A nanobody against Persicobacter 3-hydroxybutyryl-CoA dehydratase

Let's begin with an aspartate, a negative charge set between a tyrosine and a phenylalanine on a strand of our target, 3-hydroxybutyryl-CoA dehydratase from Persicobacter. The starting nanobody lay across that strand. Every structure and outcome here was a model prediction, and experiments might show something different.

The target sequence: MILKVGDRYEYDFSISQEEVNEFAKITGDTNPVHVDPEFAKTSEFGRTVIHGVFGLSIISRVMGTQWPGEGSLYLGQNIEFKGPMYPGDMYRIELEVKRVIGRLHIAVVETNIRHIETDQLVVKGEAKAMNKKTFVS

The starting nanobody: QVQLVESGGGLVQAGGSLRLSCAASGSIGRINSQGWYRQAPGKQRELVATILENGTTGYADSVKGRFTISRDNAKNTVYLQMNSLKPEDTAVYYCRHLVPTRGRSETYWGQGTQVTVSS

With each chain numbered sequentially, rather than by an antibody scheme, our aspartate was target D12. Around it sat the binder's N32 and S33 from CDR1, L52 from CDR2 and L98 from CDR3. Binder R96 and S105 engaged target E10, farther along the strand, while CDR2 rested on target M90. Each round started from the best design so far.

Round one combined R30→I in CDR1 with L52→F in CDR2. According to the structural model, the pair greatly decreased binding. R30 had made no consistent contact, but L52 had nestled against target D12, F13, S14 and M90. The variant could not be placed reliably on the target. Perhaps the ring was too bulky for leucine's spot, though R30→I could also have contributed. Both were dropped.

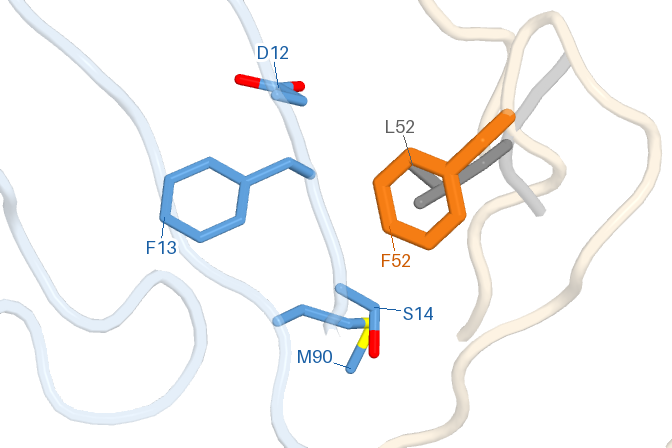
Binder L52→F beside target D12, F13, S14 and M90, with the old side chain gray, the new one orange and target residues blue. In every panel, a dashed line is a polar contact in that particular model; a bond that most other predictions lack is treated as absent in the text.

When R102→L in CDR3 was modeled in round two, the complex was essentially unaffected. Arginine had only grazed target M1, and leucine grazed M1 and Q66, so the charge apparently did little here. The starting design stayed.

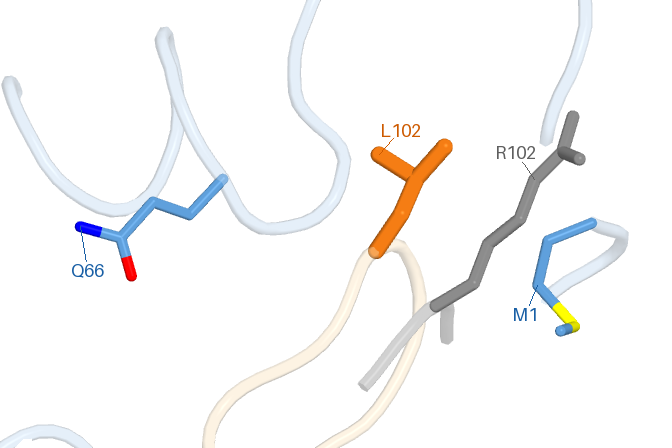
Binder R102→L with target M1 and Q66.

Round three paired T101→Y with R102→P in CDR3, and the variant was predicted to enhance affinity. The contacts at these positions did not explain it: before and after, 101 merely brushed target Y9, and 102 brushed target M1. Proline restricts the backbone and may have steadied the loop, but this round could not separate the mutations. Both entered the best design so far.

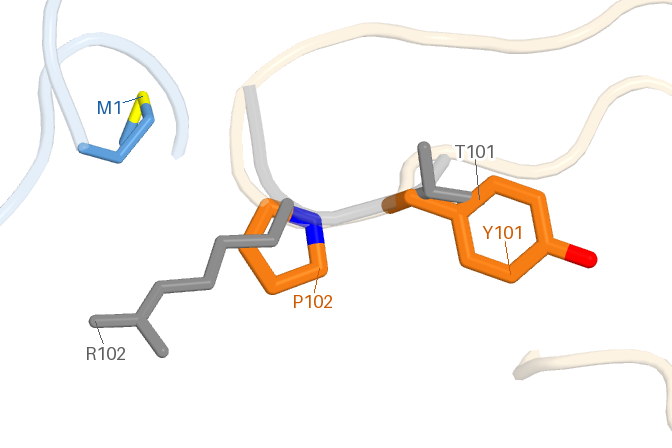
Binder R102→P and T101→Y with target M1.

Here's the takeaway for P102→L in round four: predicted binding deteriorated. Leucine skimmed target M1 just as proline had. Elsewhere, binder D61 lost a backbone hydrogen bond to target E117, along with the close approach of their like charges. Since leucine had earlier matched arginine, I would infer that proline helped through loop shape. P102 stayed.

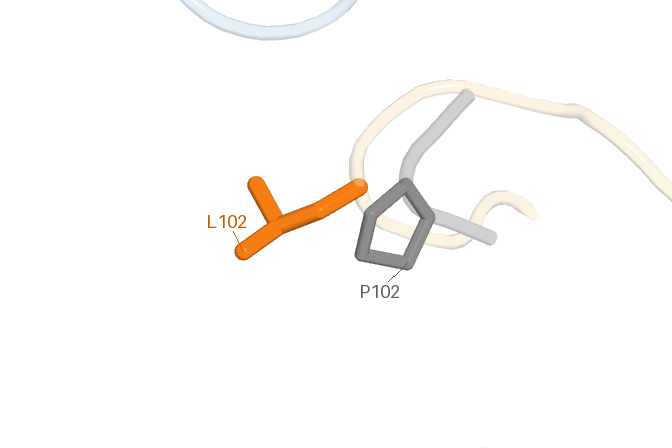
Binder P102→L, with no target residue close enough to be drawn.

As for S105→H in CDR3, in round five, the modeled binder held the target far more loosely. Serine had lain against target Y9 and E10 and hydrogen-bonded to the E10 backbone. Histidine kept only the Y9 contact, and binder L98 came away from target Y11. A small hydroxyl probably fitted against the strand where a ring could not. Serine was retained.

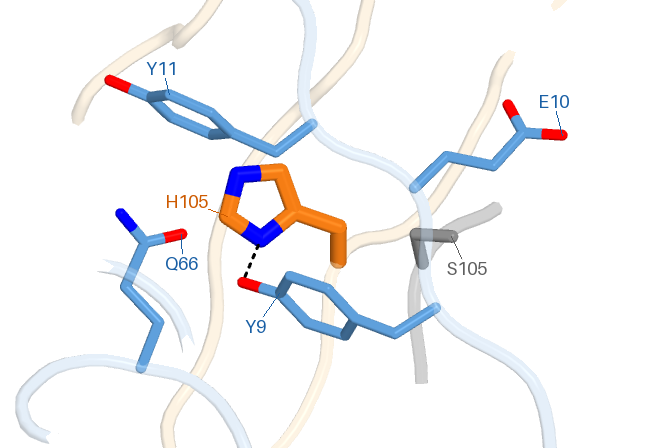
Binder S105→H with target Y9, E10, Y11 and Q66.

Round six tried Y101→F, which according to the model left binding about the same. Either ring only brushed target Y9, so the hydroxyl seemed dispensable. Binder P100 lost its packing on Y9 at no evident cost. Tyrosine stayed.

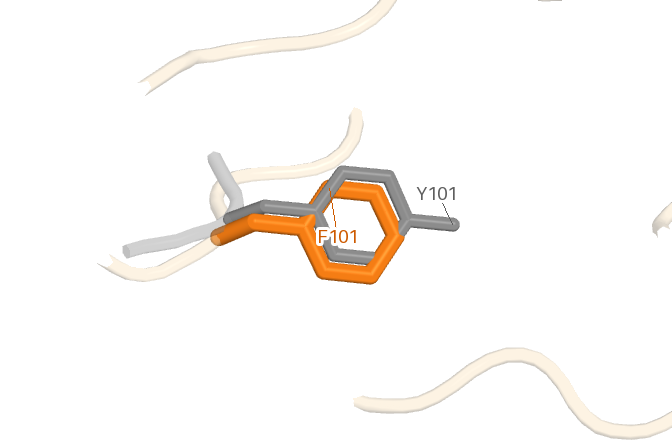
Binder Y101→F, with no target residue near enough to show.

When T50→I in CDR2 and P100→Y in CDR3 were modeled together in round seven, the complex was about as stable as before. Isoleucine took over threonine's contact with target M90, and tyrosine took over proline's with target Y9, while binder S105 stopped packing against target E10. The larger side chains found no new partners, and neither was kept.

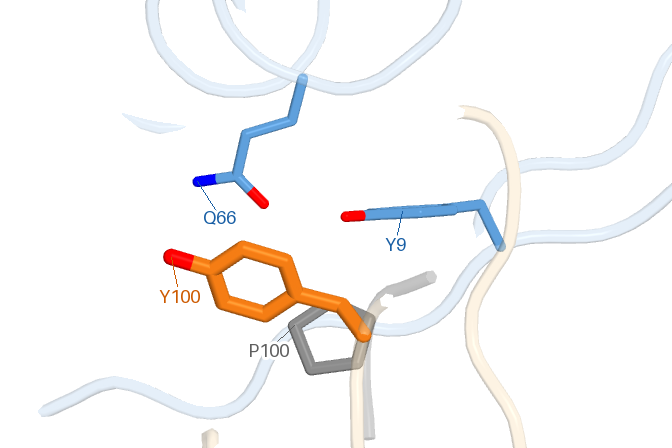
Binder P100→Y with target Y9 and Q66.

In round eight, Y101→R was an affinity-neutral change in the prediction. Arginine, like tyrosine, scarcely reached target Y9. Binder T50 slipped off target M90 and binder P100 off Y9, without apparent penalty. Position 101 evidently did not need a ring, but the mutation was not adopted.

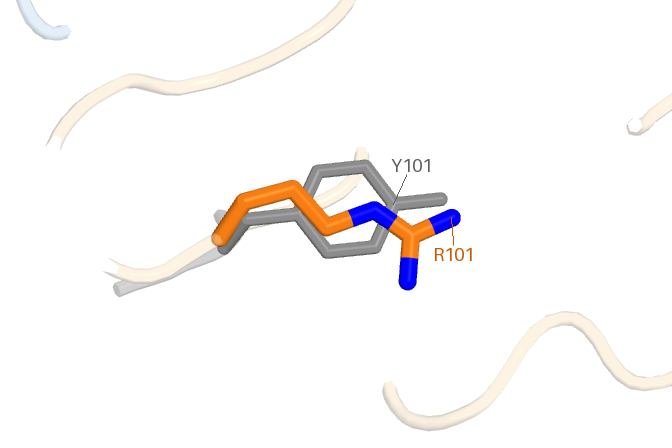
Binder Y101→R, with no target residue within drawing distance.

The takeaway for T50→V in round nine was that computed binding held steady. Valine has nearly threonine's shape, with a methyl in place of the hydroxyl, and it leaned on target M90 as threonine had. T50 remained.

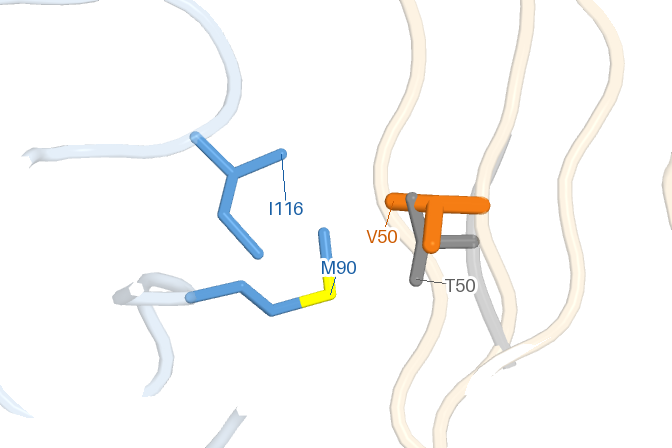
Binder T50→V with target M90 and I116.

With Y59→D in CDR2 and R96→P in CDR3, round ten's binder was predicted to bind far more loosely. In the best design so far, R96 formed salt bridges with target E10 and D12, despite the nearby positive charge of target R92, and Y59 lightly touched target E117. The variant had no trustworthy placement. Proline could not make those bridges and might have distorted the backbone, while aspartate might have repelled E117. Either could have been responsible, and both were discarded.

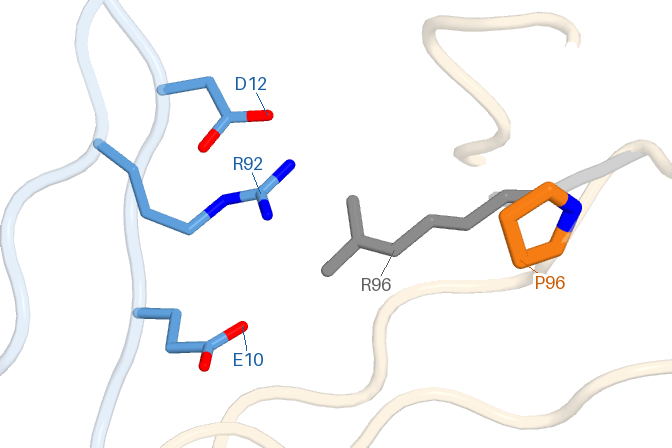
Binder R96→P, laid onto the earlier design's pose, with target E10, D12 and R92.

Round eleven brought G58→V in CDR2 and G103→Y in CDR3, which according to the model sharply decreased binding. The contacts gave no explanation. Valine pressed on target M90, which glycine had hardly reached. Tyrosine kept the backbone hydrogen bond to target W67 and added packing on target M1, and binder T107 gained a hydrogen bond to target E10. Replacing one of the glycines may have introduced strain. Neither mutation went forward.

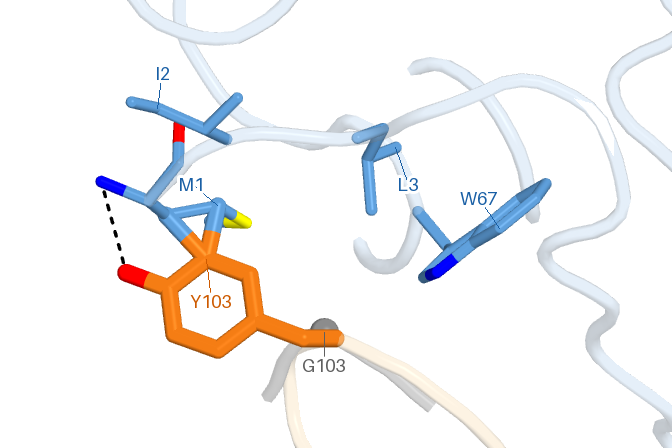
Binder G103→Y with target M1, I2, L3 and W67.

When P100→A and G103→R were modeled in round twelve, the complex was largely unaffected. Alanine still rested on target Y9. Arginine preserved the backbone bond to target W67 and reached the target's N-terminal stretch, packing against M1, hydrogen-bonding to the I2 backbone and forming a salt bridge with D7. Binder S105 lost its packing on target E10. So position 103 could accept a large side chain, at least in this pairing, but the added contacts brought no net gain. The pair was set aside.

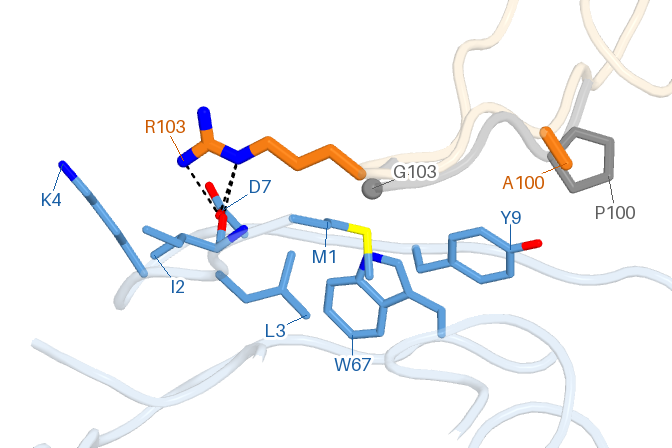
Binder G103→R and P100→A with target residues including M1, I2, D7, Y9 and W67.

In round thirteen, N32→Q in CDR1 was predicted to be an affinity-enhancing change. Both amides lay against target Y11 and D12 and hydrogen-bonded to the D12 backbone. The differences appeared elsewhere: binder Y37 gained a hydrogen bond to target R92, and binder A60 settled against target E117. Meanwhile, binder L52, L98 and P100 lost packing on target S14, D12 and Y9, respectively. Glutamine's extra methylene may have let the nanobody reseat while keeping its hold on the strand. Q32 was carried forward.

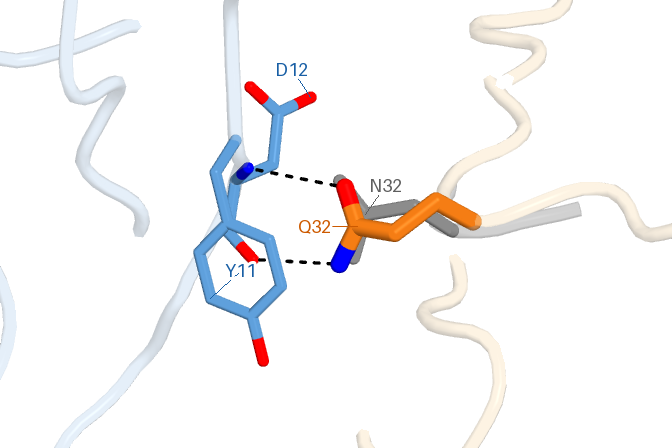
Binder N32→Q with target Y11 and D12.

Here's the takeaway for T50→I with L98→N, in round fourteen: predicted binding held steady. Isoleucine reached target D12 as well as M90. Asparagine traded leucine's packing on target E10 and Y11 for a hydrogen bond to the E10 backbone. Binder P100 regained target Y9, and binder S105 made a backbone-to-backbone hydrogen bond with target R8. Gains and losses may have cancelled, and neither mutation was kept.

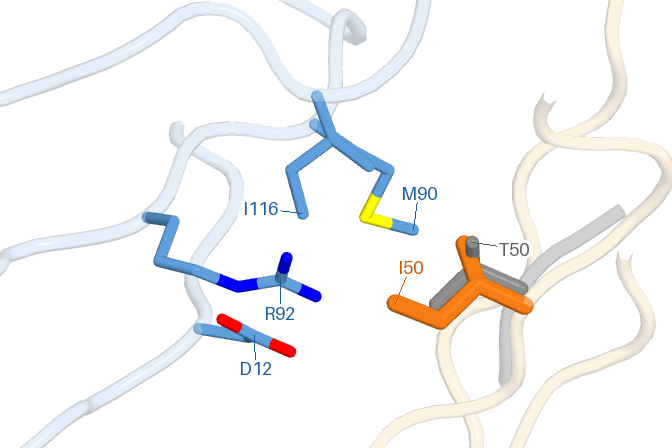
Binder T50→I with target D12, M90, R92 and I116.

As for T56→R with T57→I, both in CDR2, round fifteen's binder held the target more tightly in the model. T56 had been only skimming target S14 and M90. Arginine hydrogen-bonded to the S14 backbone and formed a salt bridge with E19 on a target helix, while position 57 remained in faint contact with M90. Arginine's reach and charge offered the likelier explanation, although neither mutation was tested alone. Both were kept.

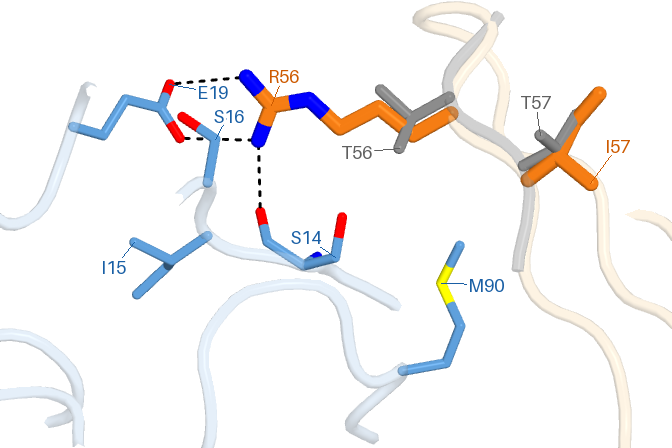
Binder T56→R and T57→I with target S14, I15, S16, E19 and M90.

That gave us the best design overall, carrying N32→Q, T56→R, T57→I, T101→Y and R102→P. Its predicted binding was far better than the starting nanobody's, and its interface was modeled with confidence.

The final sequence: QVQLVESGGGLVQAGGSLRLSCAASGSIGRIQSQGWYRQAPGKQRELVATILENGRIGYADSVKGRFTISRDNAKNTVYLQMNSLKPEDTAVYYCRHLVPYPGRSETYWGQGTQVTVSS

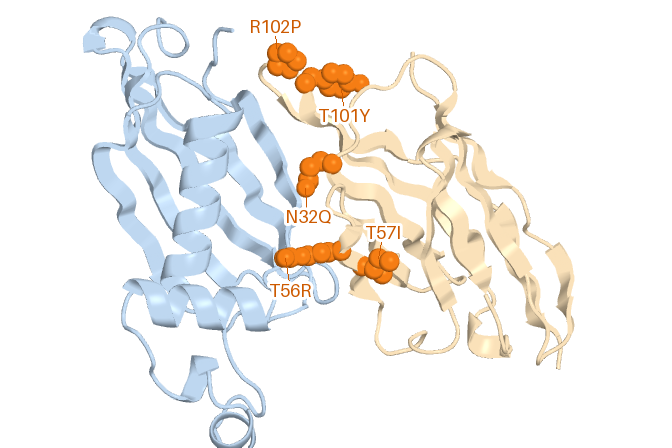
The whole final complex, with the target pale blue, the binder pale orange and side chains that differ from the start as orange spheres.

So what did this target want? The predictions favored a binder that followed the strand from target Y9 to S14 and hydrogen-bonded to its backbone, using glutamine at binder position 32 and a small serine at 105. The favored design met the target's acids with arginines, at 96 for E10 and D12 and at 56 for E19. Binder S33, L52 and L98 supplied further contacts along the strand, L47 rested on target I116 and E117, and the backbone at 103 held target W67. Proline was preferred at binder 102, probably for loop shape, while 50, 100 and 101 tolerated several side chains.

The predictions argued against histidine at 105 and against trading proline for leucine at 102. With less certainty, because the mutations came in pairs, they also warned against a ring at 52, proline at 96, an acid at 59, and valine at 58 together with tyrosine at 103. Extra contacts alone were no guarantee of better predicted binding.